# Side-chain changes in a minibinder against a bacterial PilZ domain protein

A phenylalanine on a target helix marked this site on a bacterial PilZ domain-containing protein. Beside it lay a largely hydrophobic helical surface bordered by loops, and the starting design against it was a 76-residue minibinder. All structures and binding outcomes described here were computed, and none was measured.

Target sequence: MQVPSFIHHPTEVPVKMVVSENQFPLPCINEKSSTGVYIHTETRYIVNTCVEVEINVQTPAFFAKGYVCCSEPLKDGIGFETGVVFDCPDTAFAVRMIEQVCYIEQYRQQVSLTEGRELSIDLAAAEWITQHAANFPELNTI

Starting binder sequence: NSNREIKIDPKELKKNFKKLMKRLKKIIKKVKKGDLGDIDELIDELEKIIKEGIELDLFYVAAKAKKVQQELEALQ

The two are predicted to dock like this:
Amino acid sequence: MQVPSFIHHPTEVPVKMVVSENQFPLPCINEKSSTGVYIHTETRYIVNTCVEVEINVQTPAFFAKGYVCCSEPLKDGIGFETGVVFDCPDTAFAVRMIEQVCYIEQYRQQVSLTEGRELSIDLAAAEWITQHAANFPELNTI
Amino acid sequence: NSNREIKIDPKELKKNFKKLMKRLKKIIKKVKKGDLGDIDELIDELEKIIKEGIELDLFYVAAKAKKVQQELEALQ
């Protein structure tokens, strides 16, 4: 089964995964509409395990329920690259939006670390967007 | 330097996303048809969409609007 393009969760933004009591991940309904993330985890997760992802880029933290679609050892590192799919459309939408926030927060942290520039989130967003807008895909499917 | 907090409420975020995307899609349609009219007016509207997207934590929409703006600026 070929998975649509997943978002790699930026490593500088904390994320937690917790196994959910819900044991019923939905089957893949529509791969083109599914949103997923790759998260670096310390343990291997079993495929189809229901999980809740906690992303600490805001207060209170963002939570989303999904299921594991893959969990494979990192080639040169310790731990696993674990793929999580979000098949509820509202959840998938929210995850896509929050991951964009996460990339901008990673940029903000990197600029602080490497250049000593302390940007507000709005200024970091403006800079990031200007630098990366050319690579954004067309929105023909939304 | 006072940073605002990011607060994502999925319902409110989706509502604001639809409003901004509707405005952006109107411009994209004009660009695809080649019916640009006053390019400076389109660039100005895109700038407003970008700023609103950033303010509303809709950075995805702001990035897409910036892409269209850069394409229009390249025509001048």

The binder's first helix rested on that phenylalanine, target Phe93. Its N-terminal loop ran past target Gln58 and Ile121, while its second and third helices covered the surface around target Ala125 and Ile129. Each trial changed the binder and was compared with the best design so far, called the reference.

## Trial 1: isoleucine 6 to glycine, lysine 64 to isoleucine

Binder Ile6, in the N-terminal loop, touched target Val101 and Ile121, and Lys64, in the third helix, touched target Leu139. The changes were predicted to weaken binding greatly. The variant could not be placed reliably on the target. Glycine may have removed a hydrophobic anchor and loosened the loop, though its effect was not isolated.

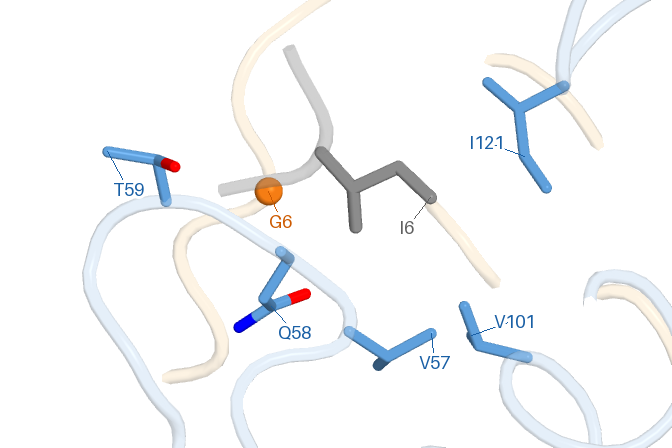
Isoleucine 6 to glycine, with the old side chain gray, the new residue orange and target residues, including Val101 and Ile121, blue. Each close-up shows one of several predicted models, with close polar atoms joined by dashes; the description keeps to bonds found in a majority of the models.

## Trial 2: lysine 14 to tyrosine, lysine 67 to histidine

In the first helix, binder Lys14 formed a salt bridge with target Asp90 and leaned on Phe93. Binder Lys67, in the third, met target Ala133 and hydrogen-bonded to the Phe136 backbone. Computed binding went down sharply. Tyr14 kept only the Phe93 contact, and His67 lay against target Ala133 and Ala134, probably too short to reach the backbone. Either lost polar interaction could have mattered.

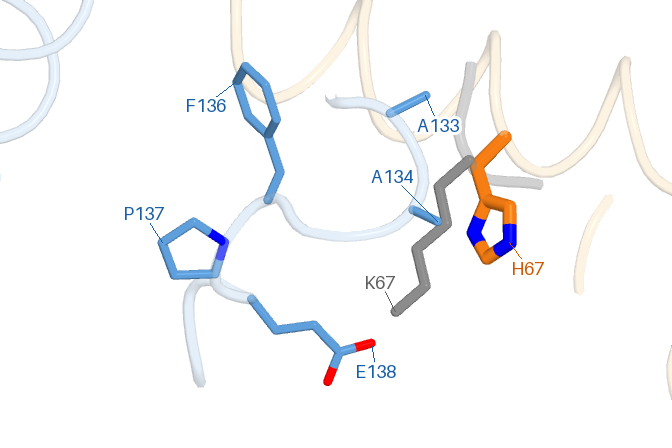
Lysine 67 to histidine, beside target Ala133, Ala134 and Phe136.

## Trial 3: asparagine 3 to aspartate, proline 10 to phenylalanine

Binder Asn3, in the loop, touched target Ser120, while Pro10, in the first helix, had no consistent partner. This variant was predicted to bind better and became the reference. Asp3 only grazed Ser120, but Phe10 settled against target Phe62 and Ala94, and binder Glu5 and Ile6 gained hydrogen bonds to target Thr59. The new ring plausibly covered hydrophobic surface beyond proline's reach, although the aspartate may also have contributed.

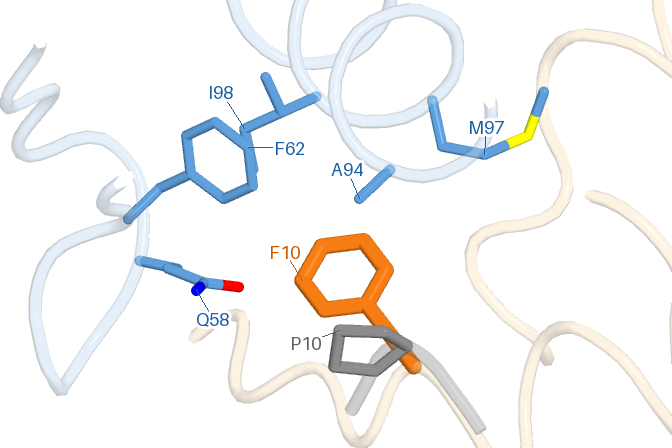
Proline 10 to phenylalanine, among target Phe62, Ala94, Met97 and Ile98.

## Trial 4: leucine 13 to glutamine, lysine 14 to tyrosine

Binder Leu13, in the first helix, lay across target Phe93 and Met97, and neighbouring Lys14 paired with target Asp90. Together the changes were predicted to be harmful. Gln13 touched only Met97 and Tyr14 only Phe93, while binder Tyr60 left Met97. Thinner cover over Phe93, combined with the missing salt bridge, may have been the cost in this setting.

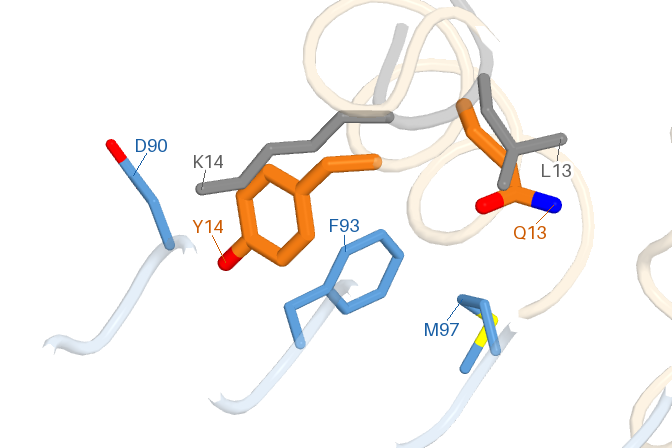
Leucine 13 to glutamine and lysine 14 to tyrosine, near target Asp90, Phe93 and Met97.

## Trial 5: arginine 4 to glutamine, phenylalanine 59 to tyrosine

The binder's loop residue Arg4 lay along target Ile121 and formed a salt bridge with Asp122. Binder Phe59, in the third helix, nestled among target Val101, Ile104 and Ala125. The variant was predicted to bind far worse. Gln4 held no lasting contact, whereas Tyr59 kept the old ring's partners and added target Gln100. Losing the charge pair and bringing a hydroxyl into a nonpolar patch were both plausible penalties.

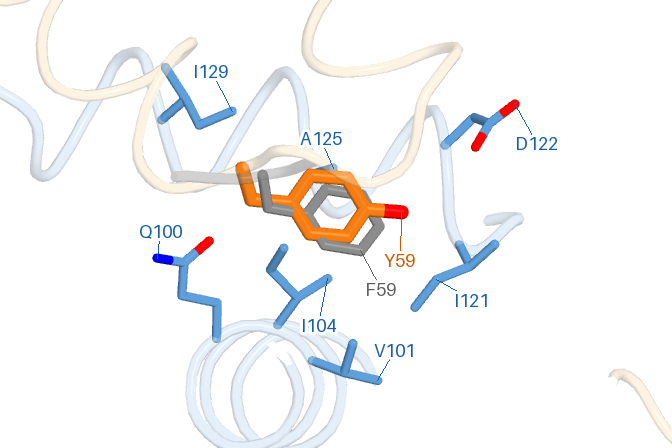
Phenylalanine 59 to tyrosine, with target Gln100, Val101, Ile104 and Ala125.

## Trial 6: glutamate 5 to tyrosine, leucine 13 to isoleucine

Binder Glu5 hydrogen-bonded to target Thr59, and binder Leu13 rested on target Phe93 and Met97. Computed binding fell steeply. No dependable arrangement of the complex emerged, so there were no new contacts to explain the result.

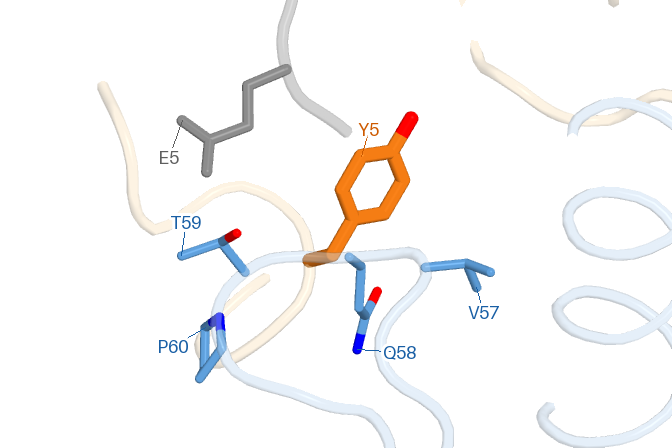
Glutamate 5 to tyrosine, with the variant laid onto the earlier design's pose near target Gln58, Thr59 and Pro60.

## Trial 7: lysine 14 to tyrosine, aspartate 57 to asparagine

Binder Lys14 still engaged target Asp90 and Phe93, while binder Asp57, in the loop before the third helix, had no regular target contact. The pair was predicted to strengthen binding and was carried forward. Tyr14 kept Phe93 without the salt bridge, and Asn57 stayed off the target. Elsewhere, binder Asp3 gained a salt bridge with target Arg108, and the backbone hydrogen bond of binder Ile8 moved from target Gln58 to Thr59. Since Tyr14 had also appeared in losing variants, its value probably depended on the accompanying change.

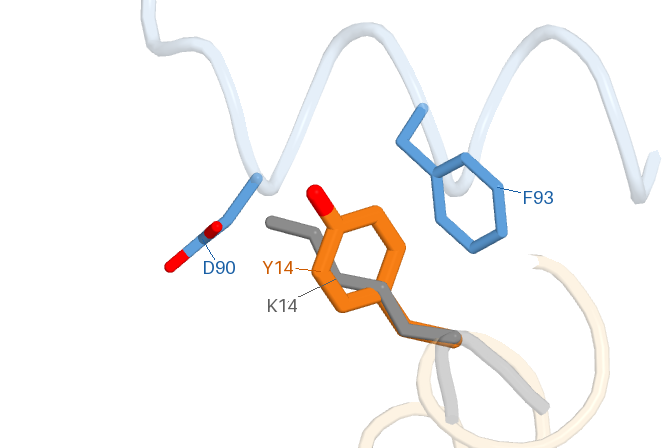
Lysine 14 to tyrosine, beside target Asp90 and Phe93.

## Trial 8: tyrosine 14 to leucine, glutamine 70 to glutamate

Binder Tyr14 sat on target Phe93, and Gln70, in the third helix, hydrogen-bonded to the backbone of target Thr130. Predicted binding went down. Leu14 still reached Phe93, but Glu70 merely brushed the target. Glutamate cannot donate a hydrogen bond to a backbone carbonyl as glutamine can, which may account for part of the decline.

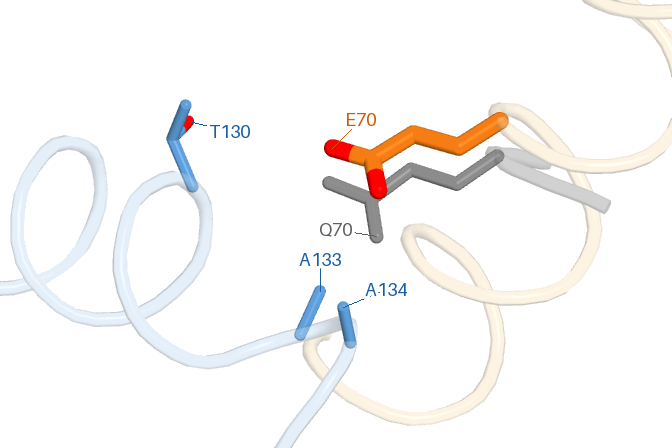
Glutamine 70 to glutamate, near target Thr130, Ala133 and Ala134.

## Trial 9: aspartate 3 to leucine, tyrosine 60 to serine

Binder Asp3 paired with target Arg108, and binder Tyr60, in the third helix, touched target Met97. These changes were predicted to be very harmful. Leu3 lost the salt bridge and hardly met the target, while Ser60 exchanged Met97 for hydrogen bonds to target Gln100. The new bonds apparently could not make up for losing both a charge pair and a large ring.

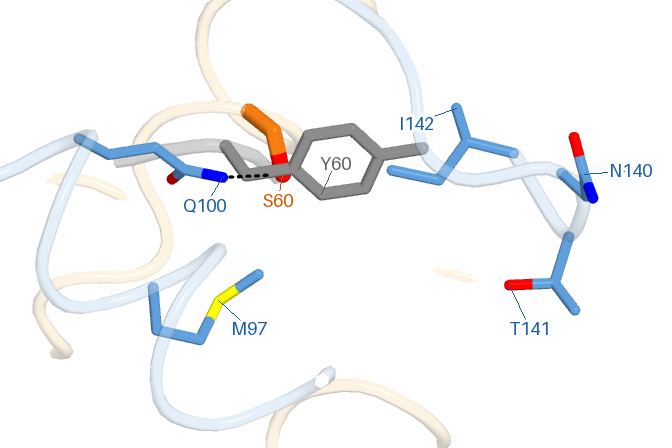
Tyrosine 60 to serine, with target Met97 and Gln100.

## Trial 10: leucine 13 to isoleucine, glutamine 70 to tyrosine

In the reference, binder Leu13 spanned target Phe93 and Met97, and binder Gln70 bonded to the target's Thr130 backbone. The variant was predicted to bind worse. Tyr70 preserved that bond and added target Ala133, but Ile13 lost Phe93 and binder Phe10 lost target Ile98. Isoleucine branches closer to the backbone than leucine and may have fitted the first helix less well.

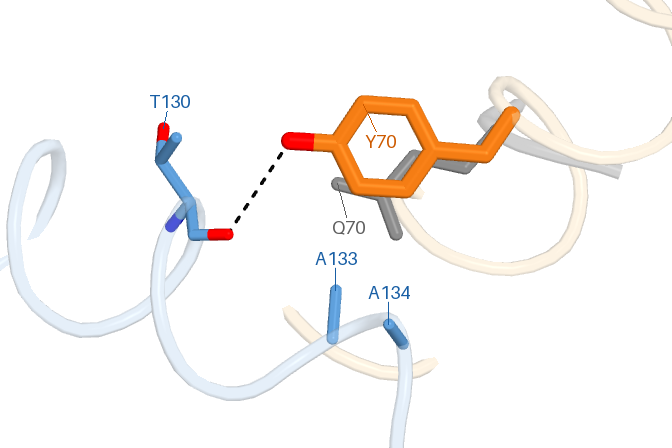
Glutamine 70 to tyrosine, beside target Thr130, Ala133 and Ala134.

## Trial 11: asparagine 1 to tyrosine, leucine 58 to methionine

Both binder residues lay in loops, Asn1 without a steady partner and Leu58 just skimming target Met97. A large drop in computed binding followed. Neither new side chain engaged the target, and the salt bridge from binder Asp3 to target Arg108 disappeared. Contacts at the changed positions did not explain so large an effect.

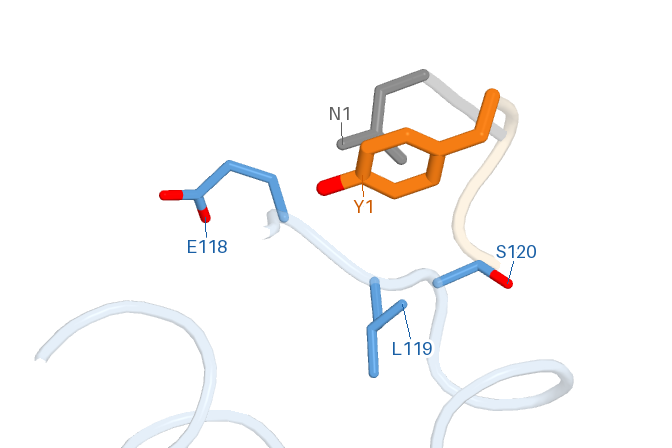
Asparagine 1 to tyrosine, with target Glu118, Leu119 and Ser120.

## Trial 12: isoleucine 8 to phenylalanine, phenylalanine 59 to tyrosine

Binder Ile8 touched target Gln58 and shared a backbone hydrogen bond with target Thr59, while binder Phe59 occupied the patch around target Val101. The changes were predicted to weaken binding severely. Tyr59 added target Gln100 and Ile129, but Phe8 came away from the target, and binder Asp3 and Arg4 also lost contacts. Either bulkier residue could have displaced the N-terminal loop.

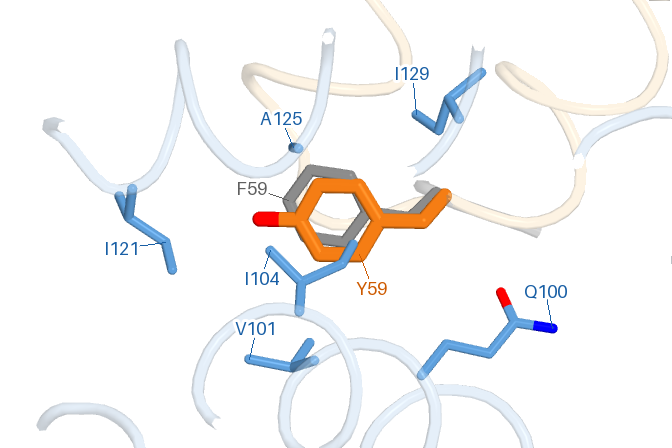
Phenylalanine 59 to tyrosine, among target Gln100, Val101, Ile104 and Ile129.

## Trial 13: phenylalanine 59 to tryptophan, lysine 66 to threonine

Along the binder's third helix, Phe59 met target Val101, Ile104 and Ala125, and Lys66 stretched over target Ile129, Thr130 and Ala133. This design was predicted to bind much worse. Trp59 added target Gln100 and Ile129, the shorter Thr66 lost Thr130, and binder Ile8 and Phe10 shed contacts. The larger ring may have shifted the binder, though threonine's share was unknown.

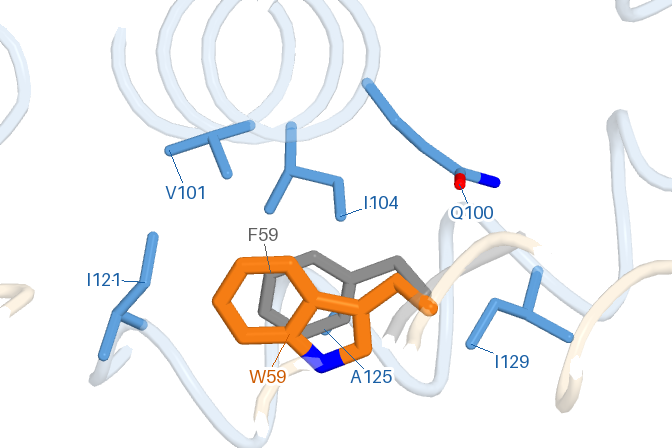
Phenylalanine 59 to tryptophan, with target Val101, Ile104, Ala125 and Ile129.

## Trial 14: phenylalanine 10 to proline, tyrosine 14 to lysine

These changes restored starting residues where binder Phe10 touched target Phe62, Ala94 and Ile98, and binder Tyr14 touched target Phe93. The reversal was predicted to be harmful. Lys14 recovered its salt bridge with target Asp90, but Pro10 reached only Ala94, and the binder loop lost its hydrogen bonds to target Thr59. This supported the inference that Phe10 helped seat the loop.

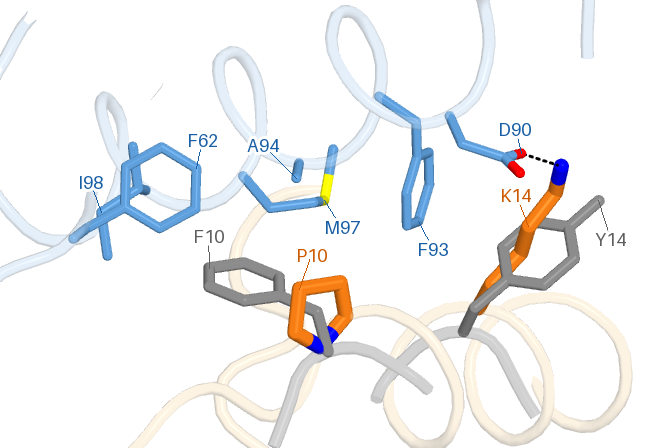
Phenylalanine 10 to proline and tyrosine 14 to lysine, near target Phe62, Asp90, Phe93 and Ala94.

## Trial 15: aspartate 3 to asparagine, phenylalanine 59 to tyrosine

Binder Asp3 engaged target Arg108 and Ser120, and binder Phe59 sat against target Val101, Ile104 and Ala125. Computed binding went down. Tyr59 again widened its contacts, but neutral Asn3 made no salt bridge, and binder Arg4 lost its own with target Asp122. The aspartate's charge may have helped hold this whole stretch in place.

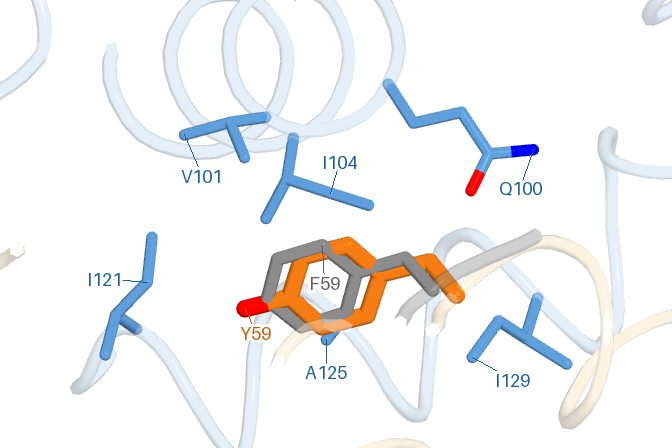
Phenylalanine 59 to tyrosine, near target Val101, Ile104, Ile121 and Ala125.

## Trial 16: arginine 4 to tyrosine, phenylalanine 59 to tyrosine

Binder Arg4 held target Ile121 and Asp122, close to the hydrophobic patch under binder Phe59. Replacing both was predicted to weaken binding greatly. Tyr4 moved to target Asn56, Val57 and Thr59, while binder Glu5 and Ile8 lost their bonds to that threonine. Binder Tyr59 added target Gln100 and Ile129, seemingly no compensation for the rearranged loop.

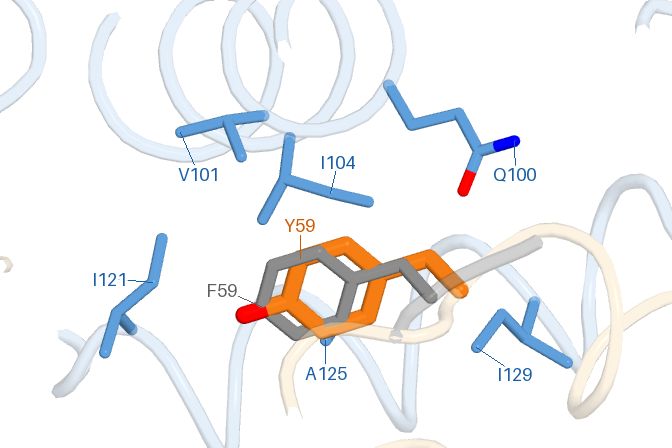
Phenylalanine 59 to tyrosine, beside target Gln100, Ile104, Ala125 and Ile129.

## Trial 17: leucine 13 to glutamine, phenylalanine 17 to tryptophan

In the binder's first helix, Leu13 touched target Phe93 and Met97, and Phe17 also touched Phe93. The changes were predicted to be helpful and were kept. Gln13 and Trp17 retained those partners, binder Phe10 gained Met97, and the backbone of binder Phe59 bonded to target Gln100. Unlike in trial 4, Gln13 stayed on Phe93, perhaps because the larger ring nearby altered the helix's seating.

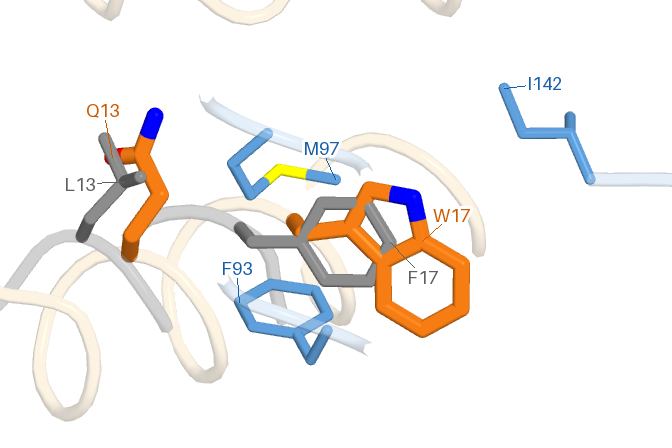
Leucine 13 to glutamine and phenylalanine 17 to tryptophan, with target Phe93, Met97 and Ile142.

## The final design and what the target favored

The trial 17 variant was the best overall and was predicted to bind far better than the start. It carried Asp3 and Phe10 from trial 3, Tyr14 and Asn57 from trial 7, and Gln13 and Trp17 from trial 17.

Final binder sequence: NSDREIKIDFKEQYKNWKKLMKRLKKIIKKVKKGDLGDIDELIDELEKIIKEGIELNLFYVAAKAKKVQQELEALQ

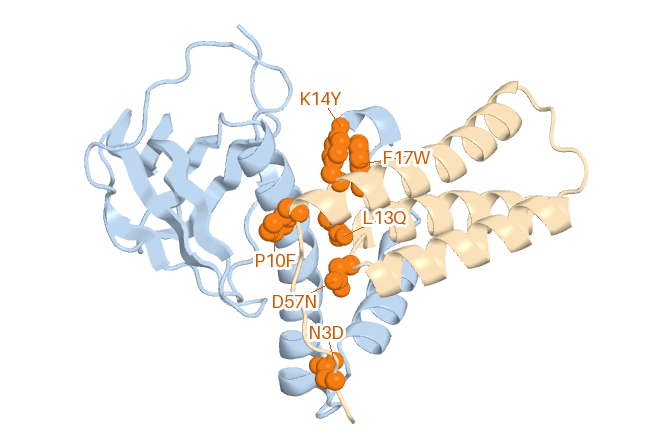
The final complex, with the target pale blue, the binder pale orange and side chains that differ from the start as orange spheres.

Because changes came in pairs, preferences at single positions remained inferences. In the binder's N-terminal loop, the predictions favored an acid at position 3 facing target Arg108, arginine at 4 facing target Asp122, and isoleucines at 6 and 8 with their backbones bonded to target Thr59 and Gln58. In the first helix, they favored phenylalanine at 10 against target Phe62 and Ile98, with aromatic rings at 14 and 17 around target Phe93. Leucine or, alongside Trp17, glutamine suited position 13.

Binder Ile54, Phe59, Tyr60 and Ala63 supplied the remaining hydrophobic core of the interface, with long lysines at 66 and 67 and a hydrogen-bond donor at 70 along its edge. The predictions disfavored variants with tyrosine or tryptophan at binder position 59, serine at 60, isoleucine at 13 or glycine at 6, and those that gained local contacts while losing the loop's salt bridges.